Binder variants against a Pontibacter flavimaris PH domain-containing protein

The target was a PH domain-containing protein from Pontibacter flavimaris, possibly just one domain of it.

Target sequence: MYLQRNQKQKTGEASAEFLALAEQQQARLTKHELWNDRYAIGLDEGQKKLLYLRKDDVQEQKLFLHLADFKKSTVSSESRDVNGTKVFDLIELRLAPRNPKHAEVRLEFYNKEVSIMLSGEMLLAQKWSSLISASIAEASPAGAASEKVVSA

Starting minibinder: DLEELKEILEDRLEYFYLFVKSEVDEIFKEGPTREAREEAEELFEKYFKKFMKEMENFLRENGVSEEDIEELKEDFEKAKEEMKKKLFA

Structure prediction before any mutation:
Amino acid sequence: MYLQRNQKQKTGEASAEFLALAEQQQARLTKHELWNDRYAIGLDEGQKKLLYLRKDDVQEQKLFLHLADFKKSTVSSESRDVNGTKVFDLIELRLAPRNPKHAEVRLEFYNKEVSIMLSGEMLLAQKWSSLISASIAEASPAGAASEKVVSA
Amino acid sequence: DLEELKEILEDRLEYFYLFVKSEVDEIFKEGPTREAREEAEELFEKYFKKFMKEMENFLRENGVSEEDIEELKEDFEKAKEEMKKKLFA
Repeated sequence: MYLQRNQKQKTGEASAEFLALAEQQQARLTKHELWNDRYAIGLDEGQKKLLYLRKDDVQEQKLFLHLADFKKSTVSSESRDVNGTKVFDLIELRLAPRNPKHAEVRLEFYNKEVSIMLSGEMLLAQKWSSLISASIAEASPAGAASEKVVSA
Repeated sequence: DLEELKEILEDRLEYFYLFVKSEVDEIFKEGPTREAREEAEELFEKYFKKFMKEMENFLRENGVSEEDIEELKEDFEKAKEEMKKKLFA
């Protein structure tokens, strides 16, 4: 279950370790989340940097991404229909690079091999896809300043 | 509160059952041989153990006492046997 901790902007104590990792990468995370004790994601909206951490049973995977290198974020999932209920095998974000010679980056949000409780990971992935897409749009080199003025 | 957490966990247990049922049905697609039943039972025990660990972590994160956690574990072990009957009958 992912829950809002409080109304008064107390800094998330569970995320202090993740924030320290972000500082090592010279990123100031303006938004971040942890879920299932295995995943963390953080966005520096000012510098358009994304940090992603996935803990597997024996090691950690860390990704540090400059969102200016990407053109699109989409939610992708693999699922089965069991008695009218979707049962998910995988939920992830796919980040398409601007340079088509670079590989697509995949950010896992849910994997049945990691956790068998579904705790709203599709909604979480949709939220982060929107946040990442907004940061990608702001990082666009063409016309971004004019669009910000009109949109803000 | 504890009653709301129990309702959430019951929903998650139903999802777990559907997940495992789908896995077991795949194992049984060419018939429930002795070897397929052994494979399906091992898979069920593996995933149920994972479910129980995740349930305990969820309850601890929500401030549930170890005493209440142990009572809920007993309830879920009973549900485990009912699920096994539905899957392996």

All structures and binding outcomes here were predicted from modeled interfaces, and none was measured.

Per the model, L18M probably did not alter affinity for the target. Leu18, on the binder's first helix, lay against the target's strand residues Val82 and Thr85, and methionine did the same. The two similarly sized nonpolar side chains seemed interchangeable here. The starting design remained the parent.

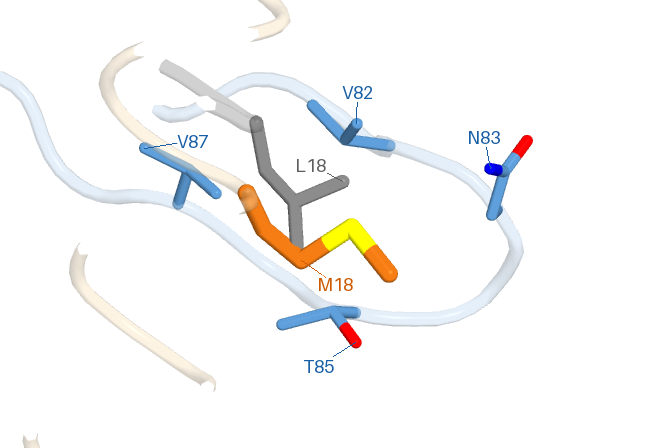
L18M beside target Val82, Asn83, Thr85 and Val87, with the old side chain gray, the new one orange and target residues blue. These views use one predicted model apiece and draw its polar contacts as dashes; the description keeps to bonds found in a majority of the models.

Were the binder to take on K50P, the predicted result would be essentially no change in binding. On the second helix, Lys50 had rested against Ile116 in a target loop, whereas proline made no lasting contact. Binder Glu54 loosened its hold on target Ser115 and Ile116 but gained a salt bridge to target Arg38, which may have compensated. The parent was kept.

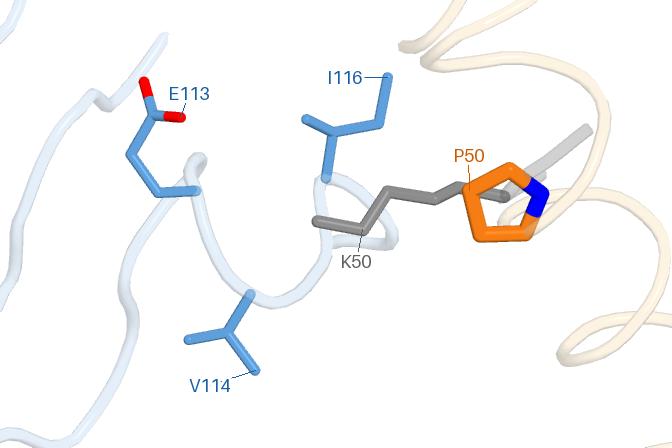
K50P with target Glu113, Val114 and Ile116.

When K50R was introduced into the parent, predicted binding weakened. Arginine preserved the charge but only grazed the target's Lys112, Glu113, Val114 and Ile116. Since proline had also given up the Ile116 packing at no net cost, that loss alone did not explain the result. The mutation was dropped.

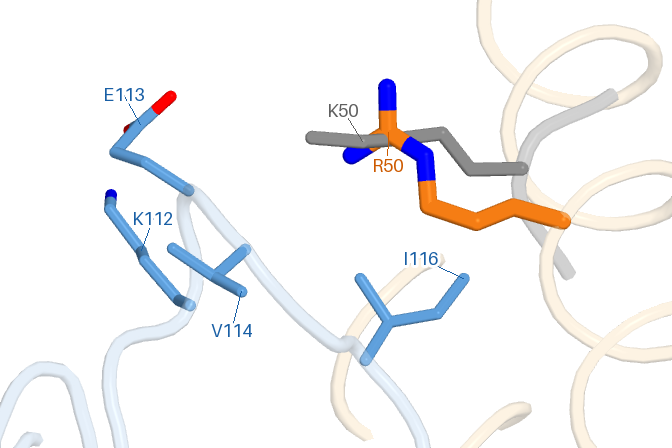
K50R with target Lys112, Glu113, Val114 and Ile116.

Once S22G+P32K+F76V was in the sequence, computed affinity was about the same. Ser22, on the first helix, had hydrogen-bonded to target Arg80. Glycine did so through its backbone, and binder Lys21 settled against target Val82, so the serine hydroxyl looked dispensable. Binder positions 32, in a loop, and 76, on the third helix, had no stable target contact before or after. The parent stayed unchanged.

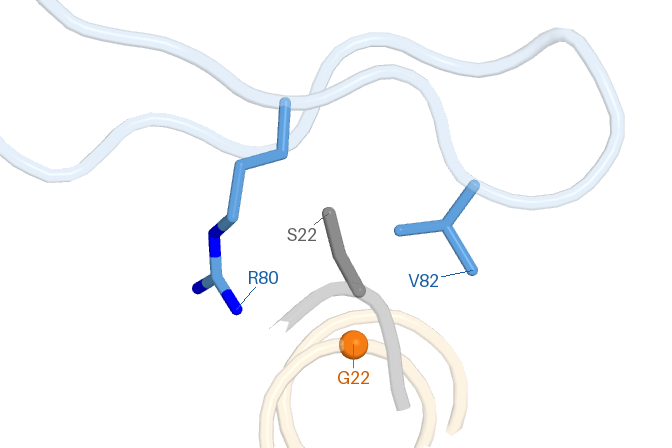
S22G with target Arg80 and Val82.

Taken together, I8K+R12M+E54T appeared to disfavor binding in the model. On the first helix, Lys8 brushed target Met1 where isoleucine had made no contact, and Met12 still lay against target Met117 but lacked arginine's hydrogen bond to target Ser119. Binder Glu54 had hydrogen-bonded to the target's Ser115 and to the backbone of its Ile116 and Met117. The shorter threonine retained only packing against Met117, and binder Lys50 also left Ile116. Losing glutamate's bonds was a plausible cause, though not an isolated one, and the variant was set aside.

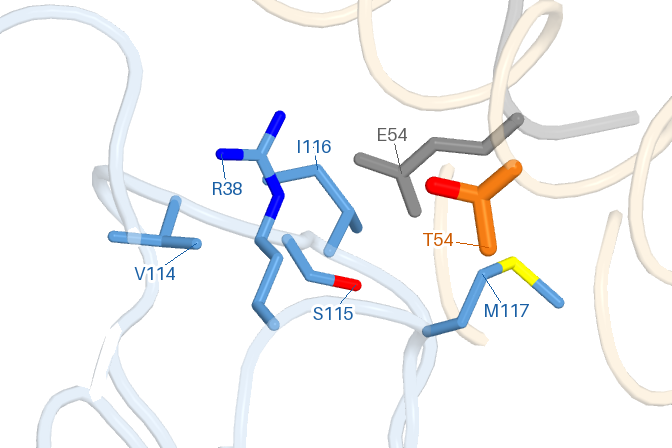
E54T with target Arg38, Val114, Ser115, Ile116 and Met117.

With L18D introduced into the binder, binding was predicted to weaken. Aspartate still touched the target's Val82 and Thr85 and even added a hydrogen bond to Thr85. The cost of holding a charge against a valine, where leucine and methionine had both served, probably outweighed that bond. The parent kept Leu18.

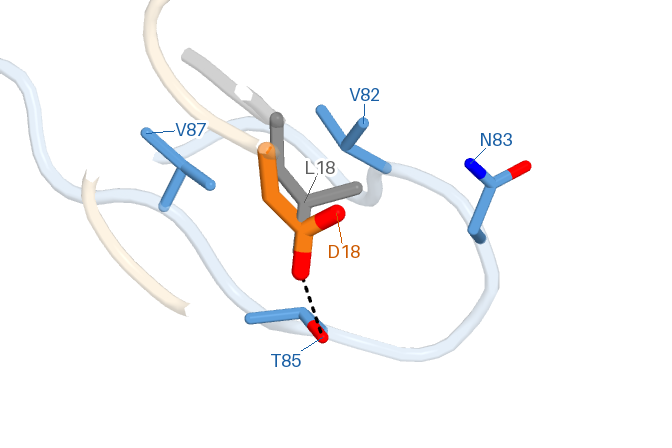
L18D with target Val82, Asn83, Thr85 and Val87.

Per the model, Y47L+K50S+M55F probably left affinity where it was. All three sat on the second helix. Leu47 took over tyrosine's packing against target Ile116, which the short Ser50 hardly reached. Phe55 met target Met117 more fully than methionine had, and binder Phe58 joined it as binder Arg12 moved off. The nonpolar gains and losses may have balanced, and the parent was retained.

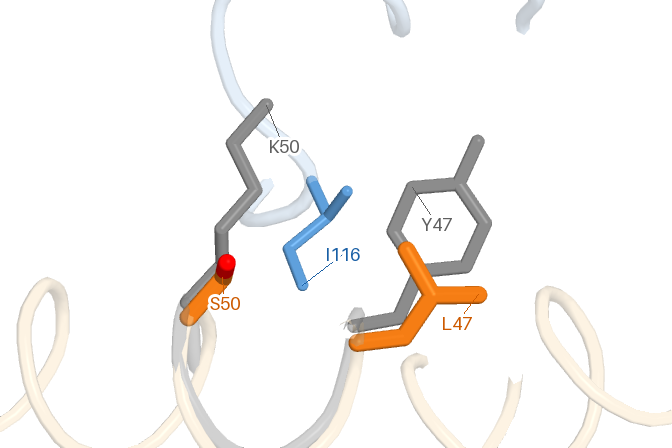
K50S and Y47L with target Ile116, the old binder laid onto the new pose.

Were the binder to carry F19W+F58N+E61R, the predicted result would be a large loss of binding. No reliable complex emerged, so the new contacts could not be read. In the parent, Phe19 on the first helix nestled among target Val87, Lys112 and Ile116. On the second helix, Phe58 had no regular target contact and Glu61 lay near the like-charged target Asp37. Tryptophan may have been too bulky, or the polar Asn58 may have unsettled the binder's fold. None was kept.

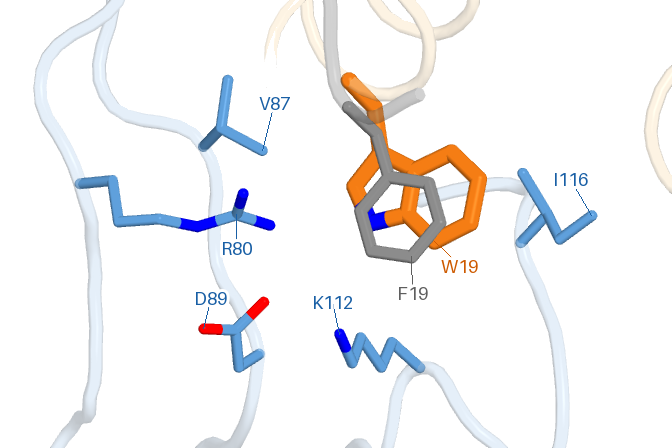
F19W with target Arg80, Val87, Asp89, Lys112 and Ile116.

When F19Y+E54L+F58P was introduced into the parent, predicted binding fell sharply, again without a dependable pose. Tyrosine added a hydroxyl at a largely nonpolar contact, leucine could not form Glu54's side-chain hydrogen bonds to the target loop, and proline could disrupt the second helix. Any of these might have been responsible, and the variant was discarded.

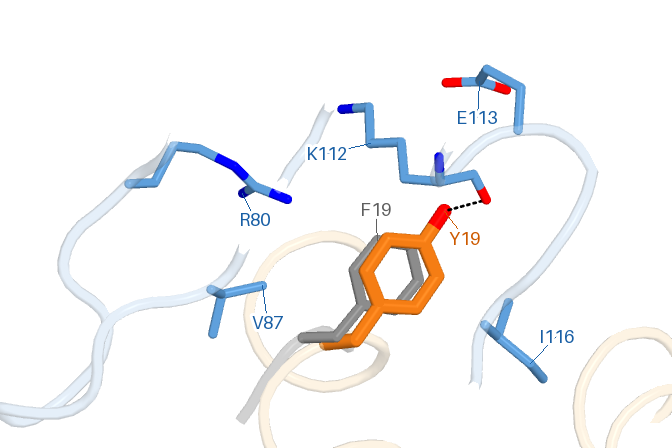
F19Y with target Arg80, Val87, Lys112, Glu113 and Ile116.

Once L18Y+S22G+N57D was in the sequence, predicted affinity was higher. Tyr18 covered the target's Val82 and Thr85 as leucine had, and also reached its loop residue Asn83. Gly22 gave up the hydrogen bond to target Arg80, while binder Lys21 came to rest on target Val82 and Asn83. Position 57, on the second helix, stayed out of contact, and binder Glu61 no longer sat near target Asp37. Broader coverage by the aromatic ring was an attractive explanation, but no mutation was tested alone. This variant became the parent.

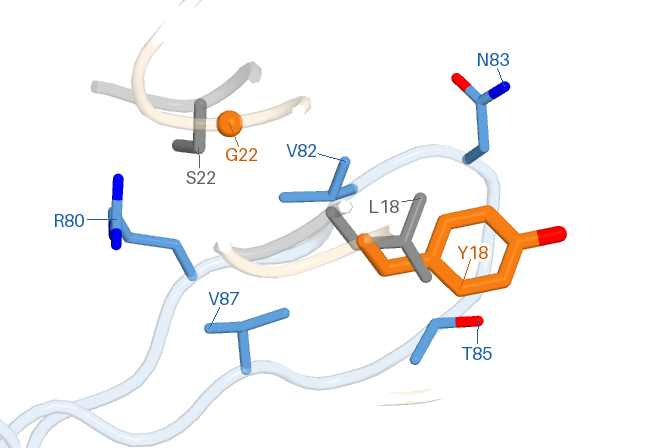
L18Y and S22G with target Arg80, Val82, Asn83, Thr85 and Val87.

As a set, K21M+E54P+M55T appeared to disfavor binding in the model. Met21, on the first helix, held on to target Val82 but lost Asn83. Pro54 made none of glutamate's hydrogen bonds and only skimmed target Met117, and Thr55 lost methionine's faint contact with that residue. Binder Lys50 also let go of the target's Val114 backbone and Ile116. A new hydrogen bond from binder Tyr47 to target Glu113 apparently did not offset the looser grip on this loop. The parent stood.

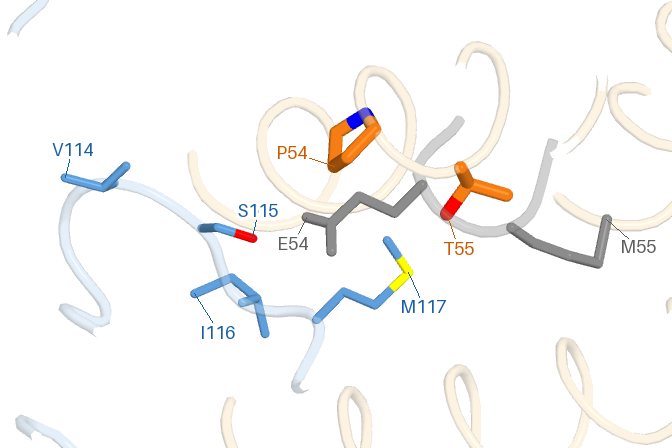
E54P and M55T with target Val114, Ser115, Ile116 and Met117.

With R12V+F19L+E23W introduced into the binder, binding was predicted to weaken greatly. Val12 retained target Met117 but not Ser119. Leu19 reached only target Val87, losing the Lys112 and Ile116 contacts of the larger ring. Glu23, also on the first helix, had formed salt bridges with target Arg80 and Lys112. Tryptophan leaned on both and hydrogen-bonded to target Asp89, but offered no countercharge. These losses probably outweighed new polar contacts, including those from binder Lys46 and Tyr47 to target Glu113. The variant was dropped.

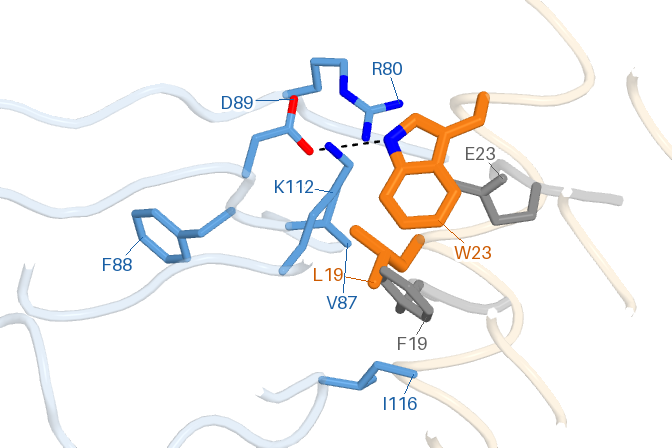
F19L and E23W with target Arg80, Val87, Phe88, Asp89, Lys112 and Ile116.

Per the model, Y15W+K21V+M55I probably lowered affinity by a wide margin. Tyr15, on the first helix, had lain against target Val87 and Leu118 and hydrogen-bonded to the backbone of target Phe88. Tryptophan spread onto target Thr85 and Lys86 but lost that bond, and the pose shifted. Val21 no longer reached target Asn83, and Ile55 made no lasting contact. The bulkier ring, lacking tyrosine's hydroxyl, may have displaced the helix. The parent was kept.

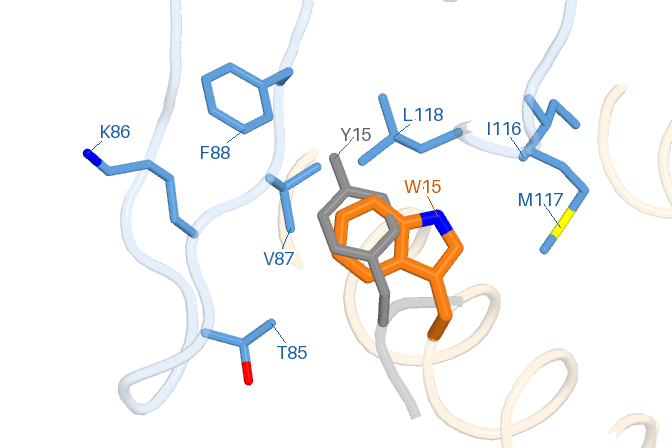
Y15W with target Thr85, Lys86, Val87, Phe88, Ile116, Met117 and Leu118.

Were the binder to take on R12S+E23Q+E54P, the expected result would be a severe loss of binding. The model found no trustworthy placement. Serine was much shorter than the arginine that had reached target Met117 and Ser119, glutamine lacked the charge that paired with target Arg80 and Lys112, and proline could not supply Glu54's hydrogen bonds. Weakening several anchors at once was a likely cause. None was carried forward.

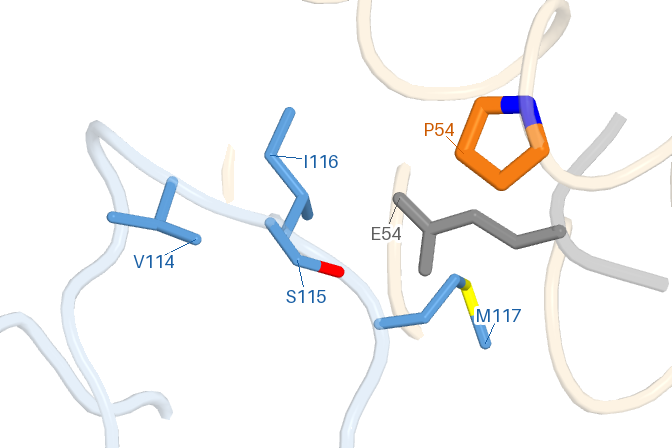
E54P with target Val114, Ser115, Ile116 and Met117.

When K21F+F51L+M55P was introduced into the parent, predicted binding was much weaker, and no credible pose was obtained. In the parent, Lys21 lay on target Val82 and Asn83, while Phe51 on the second helix pressed against target Met117 and Met55 just touched it. A smaller residue at 51 and a proline within that helix may have undermined the support for Met117, though a contribution from Phe21 could not be excluded. The variant was discarded.

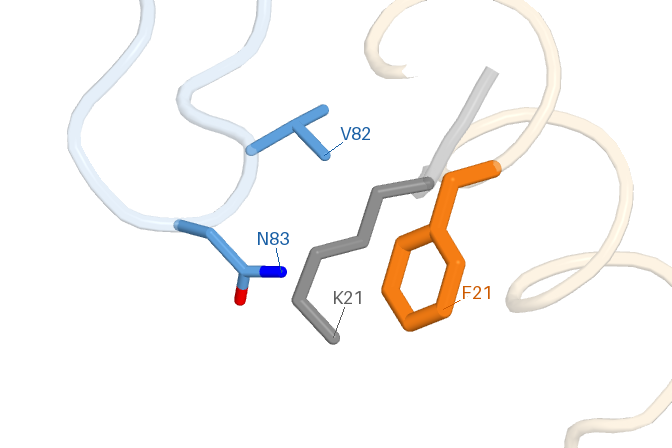
K21F with target Val82 and Asn83.

Once R12H was in the sequence, predicted affinity was higher. Histidine kept the contact with target Met117 and added one with target Leu3, while giving up Ser119, so that hydrogen bond was evidently not essential. Hydrogen bonds appeared from the binder's Gly22 backbone to target Arg80 and from its Tyr47 to target Glu113, and its Glu54 settled onto target Ile116. The compact ring may have let both helices seat better. This variant became the parent.

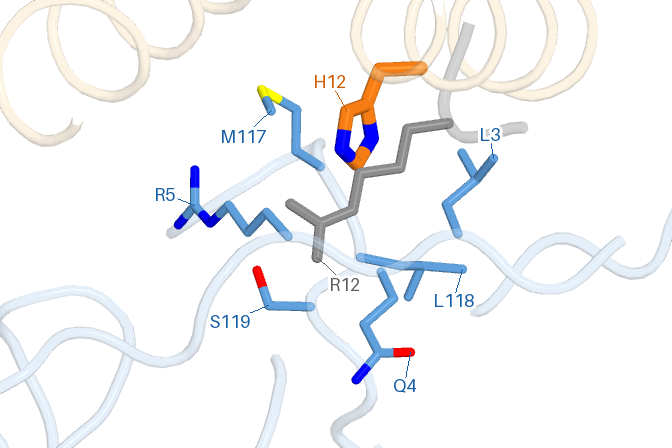
R12H with target Leu3, Gln4, Arg5, Met117, Leu118 and Ser119.

Taken together, D25R+Y47N+M55V appeared to favor binding in the model. On the first helix, Asp25 had made no steady contact, but the longer arginine hydrogen-bonded to the backbone of target Asp81. Asn47 stayed against target Ile116 while losing tyrosine's bond to target Glu113, and Val55, like methionine, only grazed target Met117. Binder Lys21 gained a hydrogen bond to target Asn83, and binder Lys50 one to the target's Glu113 backbone. The added bonds may have explained the gain, though the mutations were not separated. All three were kept.

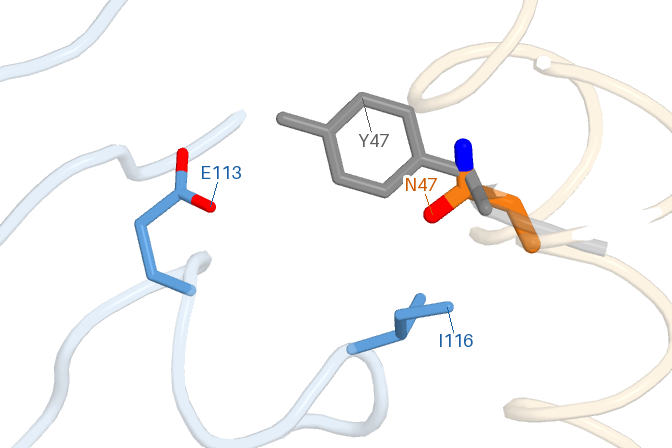
Y47N with target Glu113 and Ile116.

That variant was the best overall. It carried R12H+L18Y+S22G+D25R+Y47N+M55V+N57D, had a confidently modeled interface and was predicted to bind far better than the starting design.

Final sequence: DLEELKEILEDHLEYFYYFVKGEVREIFKEGPTREAREEAEELFEKNFKKFMKEVEDFLRENGVSEEDIEELKEDFEKAKEEMKKKLFA

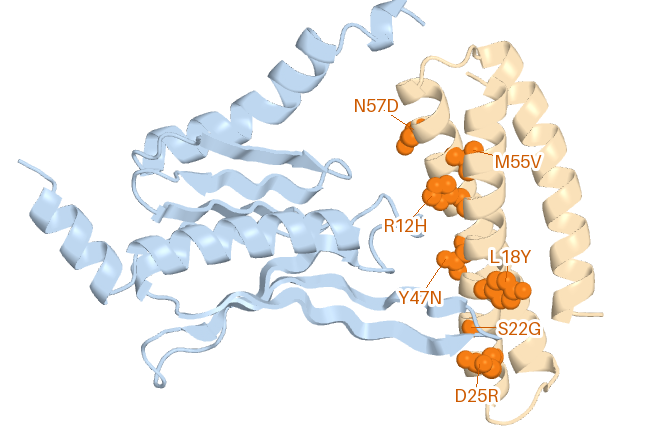
The final complex, with the target pale blue, the binder pale orange and side chains that differ from the start as orange spheres.

The predictions favored a binder that covered the target's Val82, Val87, Ile116 and Met117 with nonpolar surface and made polar contacts around them. On the first helix, that meant Tyr15 bonded to the target's Phe88 backbone, Phe16 and Phe19 against its Ile116, and an acidic Glu23 paired with its Arg80 and Lys112. Histidine was preferred to arginine at binder position 12, the only gain traced to a single mutation. Position 18 suited a sizable uncharged side chain, and position 22 could be glycine. The long, basic Lys21 and Arg25 reached target Asn83 and the Asp81 backbone. On the second helix, the favored designs kept Phe51 against target Met117 and Glu54 bonded to the target loop from Ser115 to Met117, while positions 47 and 55 accepted several side chains.

The predictions argued against aspartate at binder position 18 and arginine at 50. Every variant that replaced Tyr15, Phe19, Glu23, Phe51 or Glu54, or placed proline at 54, 55 or 58, was also predicted to bind worse. Those mutations always came with others, so the case for avoiding each one individually was less certain.